# Mutating a minibinder against an FMN-dependent NADH:quinone oxidoreductase

The target was an FMN-dependent NADH:quinone oxidoreductase from Mycoplasmatota, a flavin enzyme that reduces quinones. Its binding site combined an exposed strand, a neighbouring helix, and surrounding loops and helices rich in charged residues.

Target sequence: MNRPLRILSIKGSVNTDSLSSHINDYLVQKIMDKHQKSFVELVDLNDTPFAKYSLNANNMPKFFEKTESDYWIEQLKNTDLLIISTPMINFNYSSLIKNFLDSIAVANKTFSYKYSEKGGSIGLLTNLKVLIVATQGAPEGWYEFGNHVKNLEGFFNFVGANQIESILIAGTKVEPLKSLNFDEITTLYGAKLEEIATKFDN

Starting minibinder, 82 residues: MTEEEKRKRKRRVLILQTVEYVTEKGERVVGEIEKEADMSKIEVIAYLQEILKEYREKLKKKDPDVYVRLIAYVEILEDLPP

Predicted structure:
């Protein structure tokens, strides 16, 4: 297909040295290499208004303007694949991710109640495929209430994404991962990263 | 071919990037940069990240609240022999 693949890469880590960010970049490159033509936007949420503004009683009407909600919604509507990454921070995705999600969750722009039966909703980002890249220090399942991946999947399902895939790299603070650098961890997960990347070959 | 060899294999690529930011007065500024070069798998993203870093460092000296956007078109023109 000669149409460029349109990728939006969003990094939600609160650290400059971040495994989830490293894997995000790796997957962007791996997917781009499978396509002759690509558009890519590279976003680190630390370098956006989402590092400065959160929704609260003092900014409710201006929050969407200050975070440029319409810009991000338009970018998402023009995106084929969103690659979004976060570590677990206090049992959930980062506050940067939360601010981004709050800015784009807008009635009649990313979801609508107008076309649903009896108070349900319909997601409007039906063009969007999503690849979630998540990390956590503790082993998988260690915290029953730690649901950062599930919560992100639920959000993008709610706004109508037509495909959602996730990878969780857990146990980063225990052996064997604790002793490995990011390149070594990426190599260890190489087969799994390749497998998940091939799910977007169409 | 090993994964290391695949990562090092260079391809002729065309990269057209648009760098965008908003001034304190609210004016949108758009810069365009073109590069055609032989690049390996890992060099393309590294190159784009370096461009973004350079713009942020230059612009934040004048306005620490500036937000810089980078959108790039990337086309693989040909594979190069090993």
């Amino acid at each position: 297909m000669n149409r460029p693949l349109r990728i939006l890469s969003i990094k939600g880590s609160v650290n400059t040295d971040s495994l989830s960010s490293h894997i995000n970049d790796y997957l962007v490159q791996k997917i781009m290499d499978k396509h002759q033509k690509s558009f890519v936007e590279l976003v680190d949420l630390n370098d956006t208004p989402f590092a400065k503004y959160s929704l609260n009683a003092n900014n409710m009407p201006k929050f969407f303007e200050k975070t440029e909600s319409d810009y991000w919604i338009e970018q998402l509507k023009n995106t084929d694949l969103l690659i979004i990454s976060t570590p677990m921070i206090n049992f959930n995705y980062s506050s940067l991710i939360k601010n981004f999600l709050d800015s784009i969750a807008v009635a009649n722009k990313t979801f609508s109640y107008k076309y649903s039966e009896k108070g349900g909703s319909i997601g409007l980002l039906t063009n969007l495929k999503v690849l979630i890249v998540a990390t956590q220090g503790a082993p998988e399942g260690w915290y029953e209430f730690g649901n950062h991946v599930k919560n992100l999947e639920g959000f993008f399902n709610f706004v109508g994404a037509n495909q959602i895939e996730s990878i969780l790299i857990a146990g980063t603070k225990v052996e064997p991962l604790k002793s490995l650098n990011f390149d070594e961890i990426t190599t260890l997960y190489g087969a799994k990263l390749e497998e998940i990347a091939t799910k977007f070959d169409n | 071919m090993t994964e290391e060899e695949k990562r090092k294999r260079k391809r002729r690529v065309l990269i057209l990037q648009t760098v965008e930011y908003v001034t304190e007065k609210g004016e949108r500024v758009v810069g365009e940069i073109e590069k055609e070069a032989d690049m390996s798998k890992i060099e393309v993203i590294a190159y784009l990240q370096e461009i973004l870093k350079e713009y942020r460092e230059k612009l934040k000296k004048k306005d620490p609240d500036v937000y810089v956007r980078l959108i790039a078109y990337v086309e693989i023109l040909e594979d190069l022999p090993p």

In the starting design, the binder's third strand ran alongside the target's strand, with binder Ala72, Val74 and Ile76 forming backbone hydrogen bonds to target Val40, Ser38 and Gln36, respectively. The binder's second helix lay against the target helix bearing Asp25, Gln29 and Asp33.

All structures and changes in binding described here came from computation, and none was measured. Each trial was compared with the parent, meaning the best design up to that point.

## Trial 1: K41R+I45Y+D65I

In silico, K41R+I45Y+D65I left affinity for the target about the same. In the second helix, Arg41 lost lysine's hydrogen bond with target Gln29 but packed against it, and kept a positive charge near target Lys30. Tyr45 also gave up a hydrogen bond with Gln29, while forming one to target Asp25 and reaching target Leu42. In a binder loop, Ile65 lost aspartate's salt bridge to target Lys52. Elsewhere, binder Tyr67 and Val68 gained hydrogen bonds to target Glu68 and Asp47. Gains and losses may have cancelled, and the parent was retained.

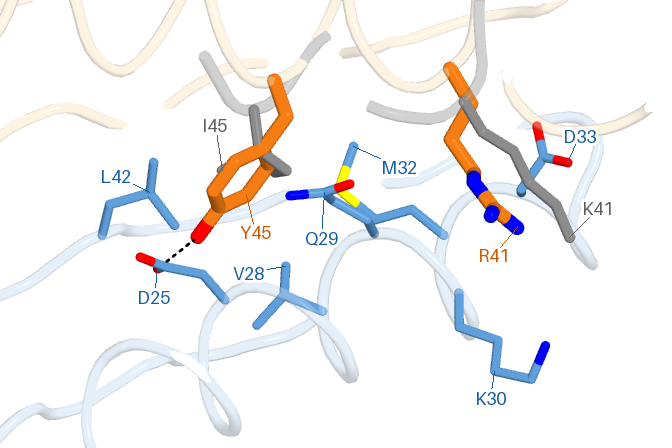
I45Y and K41R with target Asp25, Val28, Gln29, Lys30, Met32, Asp33 and Leu42, showing old side chains in gray, new ones in orange and target residues in blue. Here and below, any dashes link polar atoms that lie close in one sampled model; the description keeps to bonds found in a majority of the models.

## Trial 2: A72M

My read on the prediction for A72M: probably a large loss in affinity. This third-strand position kept its backbone hydrogen bond to target Val40, but the longer side chain added no contact. Binder Lys41 and Ile45 lost their hydrogen bonds with target Gln29, and binder Gln49 came away from target Leu42, although Lys41 gained a salt bridge to target Asp33. Methionine's bulk may have disturbed how the helix sat beside the strand. Alanine stayed.

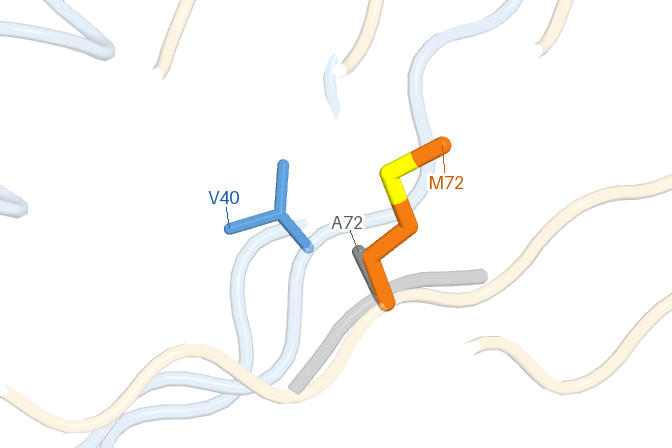
A72M with target Val40.

## Trial 3: E27V

E27V was expected to strengthen the complex with the target. Position 27 lay in the binder's second strand, where neither glutamate nor valine made a lasting target contact. Elsewhere, binder Val44 gained packing against target Met32. Valine favors strand conformations, so it may have steadied the binder's fold, but the contacts alone did not establish a cause. This variant became the parent.

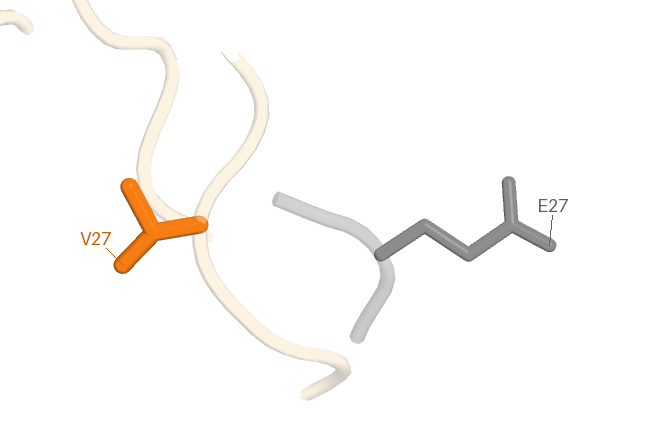
E27V, with the old binder laid onto the new pose and no target residue near enough to draw.

## Trial 4: I42H+K60V+Y67T

Our model suggested that I42H+K60V+Y67T greatly hindered recognition of the target. In the third strand, Tyr67 had covered target Asp47, Thr48 and Pro49, whereas threonine reached only Thr48. In the second helix, Val60 lost the salt bridge that the parent's lysine made with target Asp47, and His42 merely grazed target Gln29, where isoleucine had made no regular contact.

Binder Pro64 and Asp65 picked up contacts with target Lys52 and Tyr53, apparently too little to compensate. A weaker hold on the Asp47 loop was a plausible cause, though no single mutation could be blamed. All three were dropped.

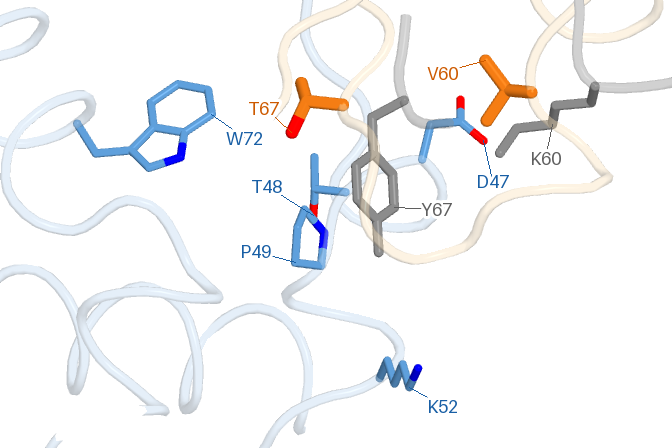
Y67T and K60V with target Asp47, Thr48, Pro49, Lys52 and Trp72.

## Trial 5: Y73Q

In silico, Y73Q lowered affinity for the target. The third-strand tyrosine had rested against target Pro4, Lys37 and Phe39, while glutamine only brushed Ser38 and Phe39. Binder Ile71 gained some packing on Phe39. A flexible polar amide may have been a poor match for this patch of rings and lysine methylene groups, at least in this parent. Tyrosine was kept.

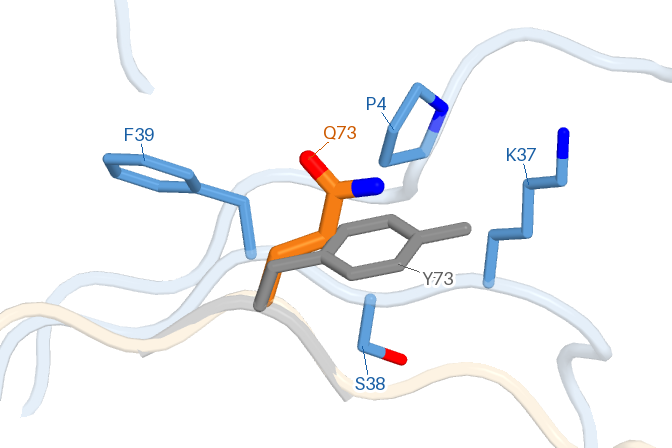
Y73Q with target Pro4, Lys37, Ser38 and Phe39.

## Trial 6: I45V

For I45V, I read the computed result as a probable loss in affinity. In the parent's second helix, Ile45 touched target Asp25, Val28, Gln29 and Met32. Valine, one carbon smaller, kept the other contacts but no longer reached Met32. That lost hydrophobic contact may have outweighed a new salt bridge from binder Glu3 to target Lys30 and a hydrogen bond from binder Arg11 to the backbone of target Asp33. The parent was unchanged.

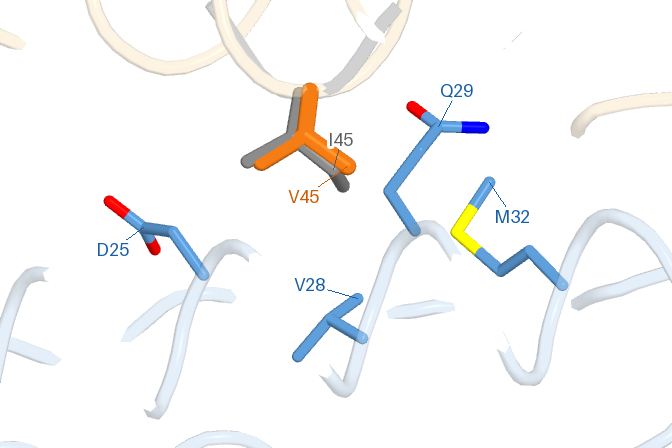
I45V with target Asp25, Val28, Gln29 and Met32.

## Trial 7: K41M

K41M was expected to make the complex with the target stronger. In this parent, Lys41 of the second helix had no persistent target contact, whereas methionine settled against target Gln29, Met32 and Asp33. An uncharged, flexible chain probably suited the nonpolar parts of these residues better, especially with the positive target Lys30 nearby.

The surroundings shifted too. Binder Glu3 paired with Lys30, though it also approached the like-charged target Glu194, and binder Arg7 met target Tyr26. Binder Val44 left Met32, and binder Ile45 lost its hydrogen bond with Gln29. K41M was carried forward alongside E27V.

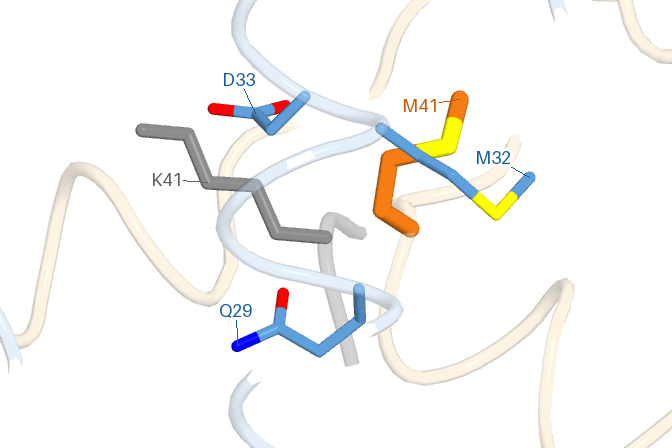
K41M with target Gln29, Met32 and Asp33.

## Trial 8: R7E

Our model suggested that R7E had no real effect on recognition of the target. In the first helix, glutamate preserved arginine's packing against target Tyr26, and added a hydrogen bond to it and a salt bridge to target Lys30. These extra contacts brought no evident benefit, perhaps because exposed polar pairs often do little more than repay the cost of shedding water. The mutation was not kept.

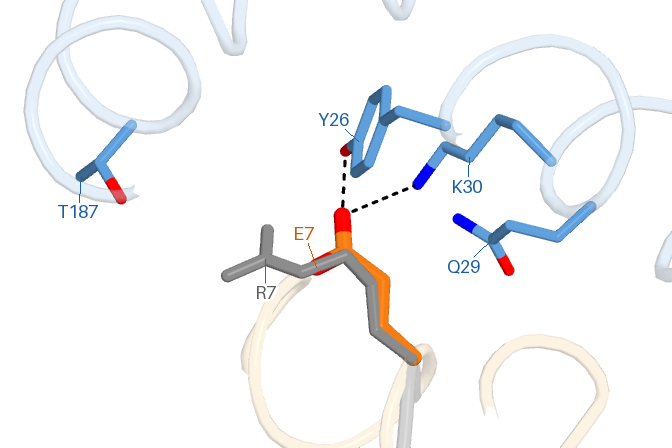
R7E with target Tyr26, Gln29, Lys30 and Thr187.

## Trial 9: M41W+V74S+I76Y

In silico, M41W+V74S+I76Y sharply lowered affinity for the target. In the parent, helical Met41 and third-strand Val74 both contacted target Met32, while Val74 and Ile76 paired through their backbones with target Ser38 and Gln36. The variant could not be placed reliably on the target, so its contacts were unknown. Two bulky rings might have crowded the interface, or serine might have weakened the strand and its packing, but these possibilities could not be separated. The parent stood.

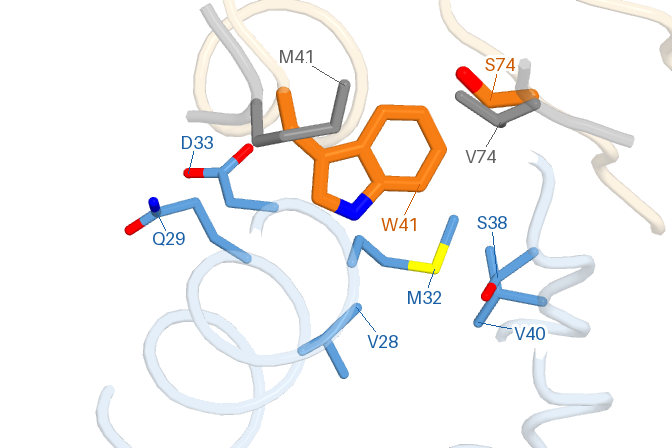
M41W and V74S with target Val28, Gln29, Met32, Asp33, Ser38 and Val40.

## Trial 10: I45V

My read on I45V, now modelled with Met41 present: probably no real difference. Valine retained contact with target Asp25 and Gln29 but lost Val28. Unlike in trial 6, this parent's isoleucine had no contact with target Met32 to lose, and binder Met41 covered that residue. This may explain why the same shortening was now tolerated, and it illustrated how a mutation's effect can depend on its neighbours. The parent remained in place.

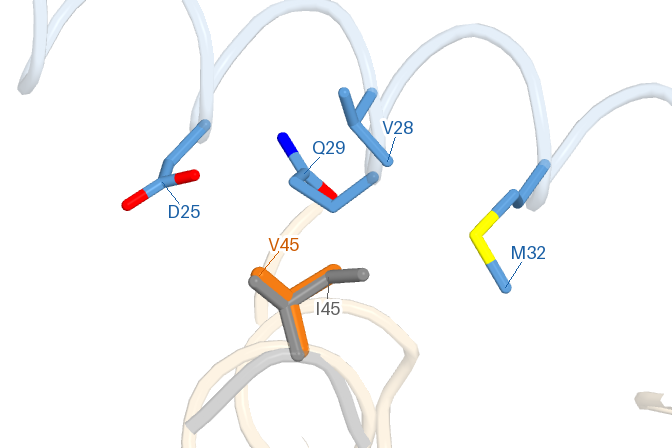
I45V with target Asp25, Val28, Gln29 and Met32.

## Trial 11: I45V+Q49K+L70E

I45V+Q49K+L70E was expected to strengthen the complex with the target. Val45 again lost target Val28. One helical turn along, Gln49 had hydrogen-bonded to target Asp25 and touched target Leu42. Lysine instead lay against Asp25 and formed a salt bridge with it, despite the nearby positive charge of target Lys11. In the third strand, both Leu70 and Glu70 only skimmed target Val40, Glu41 and Leu42. Binder Arg7 and Arg69 gained hydrogen bonds to target Gln29 and Tyr71.

Since I45V alone had been neutral in this parent, the gain presumably required one or both of the other mutations. The salt bridge was an attractive explanation, but Q49K was never tested alone. All three mutations entered the parent.

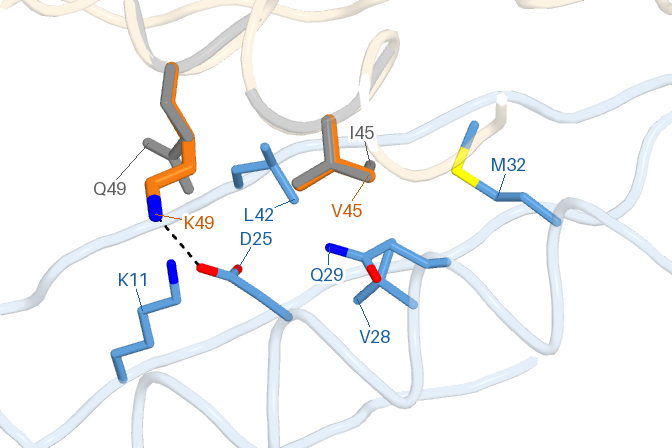
I45V and Q49K with target Lys11, Asp25, Val28, Gln29, Met32 and Leu42.

## Trial 12: I71L

Our model suggested that I71L left recognition of the target essentially unaffected. Both isomers leaned on target Glu41 from the third strand, so the position of the side-chain branch seemed to matter little. Isoleucine was retained.

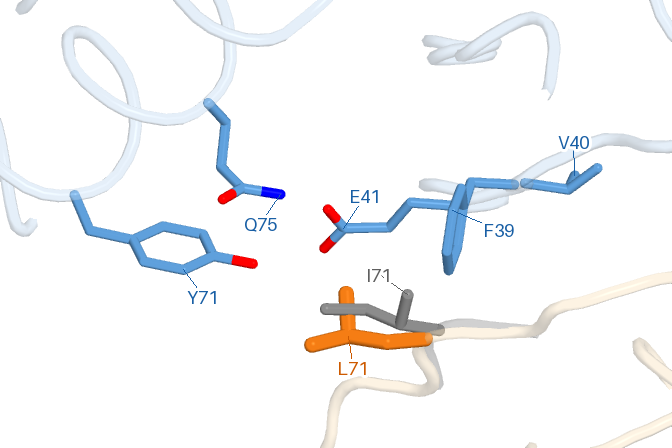
I71L with target Phe39, Val40, Glu41, Tyr71 and Gln75.

## Trial 13: R7V

In silico, R7V did not appreciably alter affinity for the target. Valine gave up arginine's packing with target Tyr26 and its hydrogen bond to target Gln29, and touched target Lys30 instead. Nearby, binder Glu4 gained a hydrogen bond to target Thr187. With positive, negative and nonpolar residues all faring alike, this first-helix position appeared permissive. Arginine stayed.

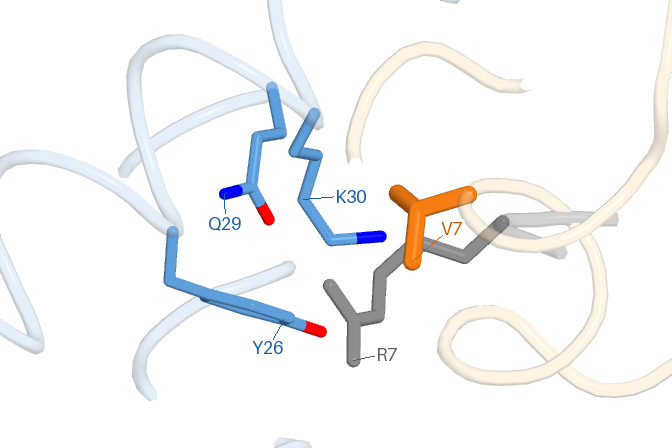
R7V with target Tyr26, Gln29 and Lys30.

## Trial 14: Y73S

My read on the prediction for Y73S: probably no real change in affinity. Serine kept contact with target Phe39 but lost tyrosine's contacts with Pro4 and Lys37. Loss of the ring alone therefore could not account for the result with glutamine in trial 5. Serine might have fitted more easily, or the newer parent might have depended less on this patch, and the contacts did not settle which. The parent kept Tyr73.

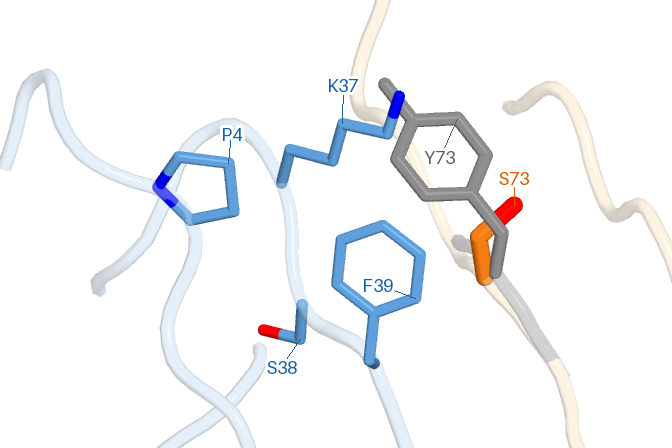
Y73S with target Pro4, Lys37, Ser38 and Phe39.

## Trial 15: R9K+R11Q+R69P

Our model suggested that R9K+R11Q+R69P severely hindered recognition of the target. Binder Arg9, in a loop, and Arg11, in the first strand, had both formed salt bridges with target Asp33. Lys9 made no stable contact, and Gln11 offered only a hydrogen bond to Asp33. In the third strand, Pro69 still touched target Tyr71 but lost the hydrogen bond to it and the salt bridge to target Glu68. Binder Arg56 and Tyr67 also lost packing against target Asp47, although new contacts formed with target Tyr53 and Glu41.

Proline lacks a backbone NH and may have distorted the strand, but its effect could not be separated from that of the lost charge pairs. None of these mutations was kept.

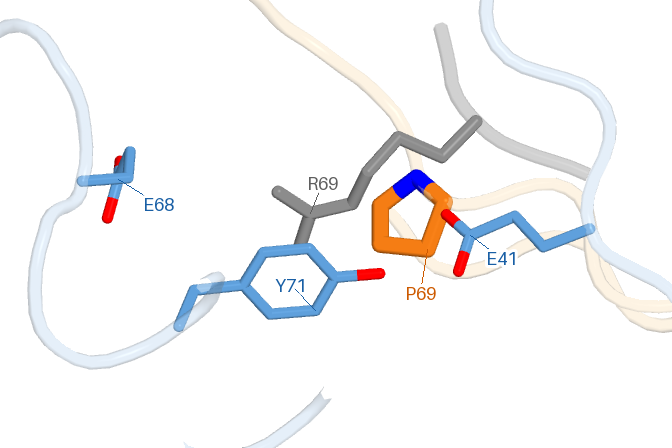
R69P with target Glu41, Glu68 and Tyr71.

## The resulting design

The best design came from trial 11 and carried E27V+K41M+I45V+Q49K+L70E. It was predicted to bind far better than the start, and its interface was modelled with confidence.

Final sequence: MTEEEKRKRKRRVLILQTVEYVTEKGVRVVGEIEKEADMSMIEVVAYLKEILKEYREKLKKKDPDVYVREIAYVEILEDLPP

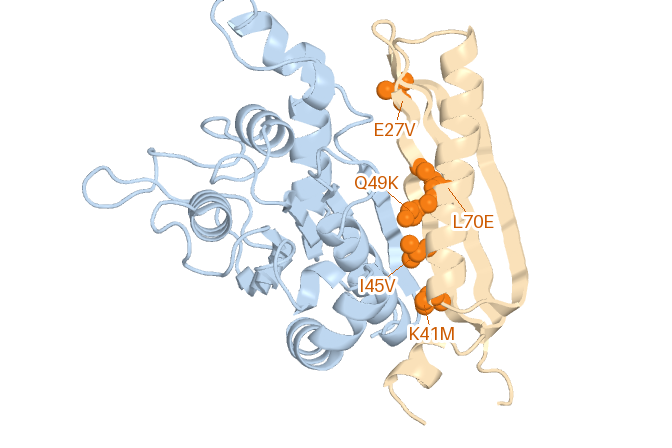
The whole final complex, with the target in pale blue, the binder in pale orange and side chains that differ from the start as orange spheres.

## What this target wants from a binder

The predictions favored a binder strand paired with target Gln36, Ser38 and Val40, with a small residue at binder position 72. The best design kept the strand-forming Val74 and Ile76, while position 71 accepted isoleucine or leucine. On the second helix, the predictions favored methionine at 41 and hydrophobic cover for target Met32, after which either isoleucine or valine served at 45. Away from the interface, valine was preferred to glutamate at 27.

Around this core, the favored design met the target's acids with positive side chains: binder Arg9 and Arg11 at Asp33, Lys49 at Asp25, Arg56 at Asp47 and Arg69 at Glu68. It also kept the ring of binder Tyr67 over the Asp47 loop. None of these was tested individually, and an extra salt bridge from position 7 brought no predicted gain.

The single changes to avoid were methionine at 72, glutamine at 73 (although serine was tolerated in a later parent), and shortening residue 45 while it covered target Met32. The predictions also disfavored combinations that stripped contacts from the Asp47 loop, joined bulky rings at 41 and 76 with serine at 74, or removed the arginines at 9 and 11 while placing proline in the pairing strand.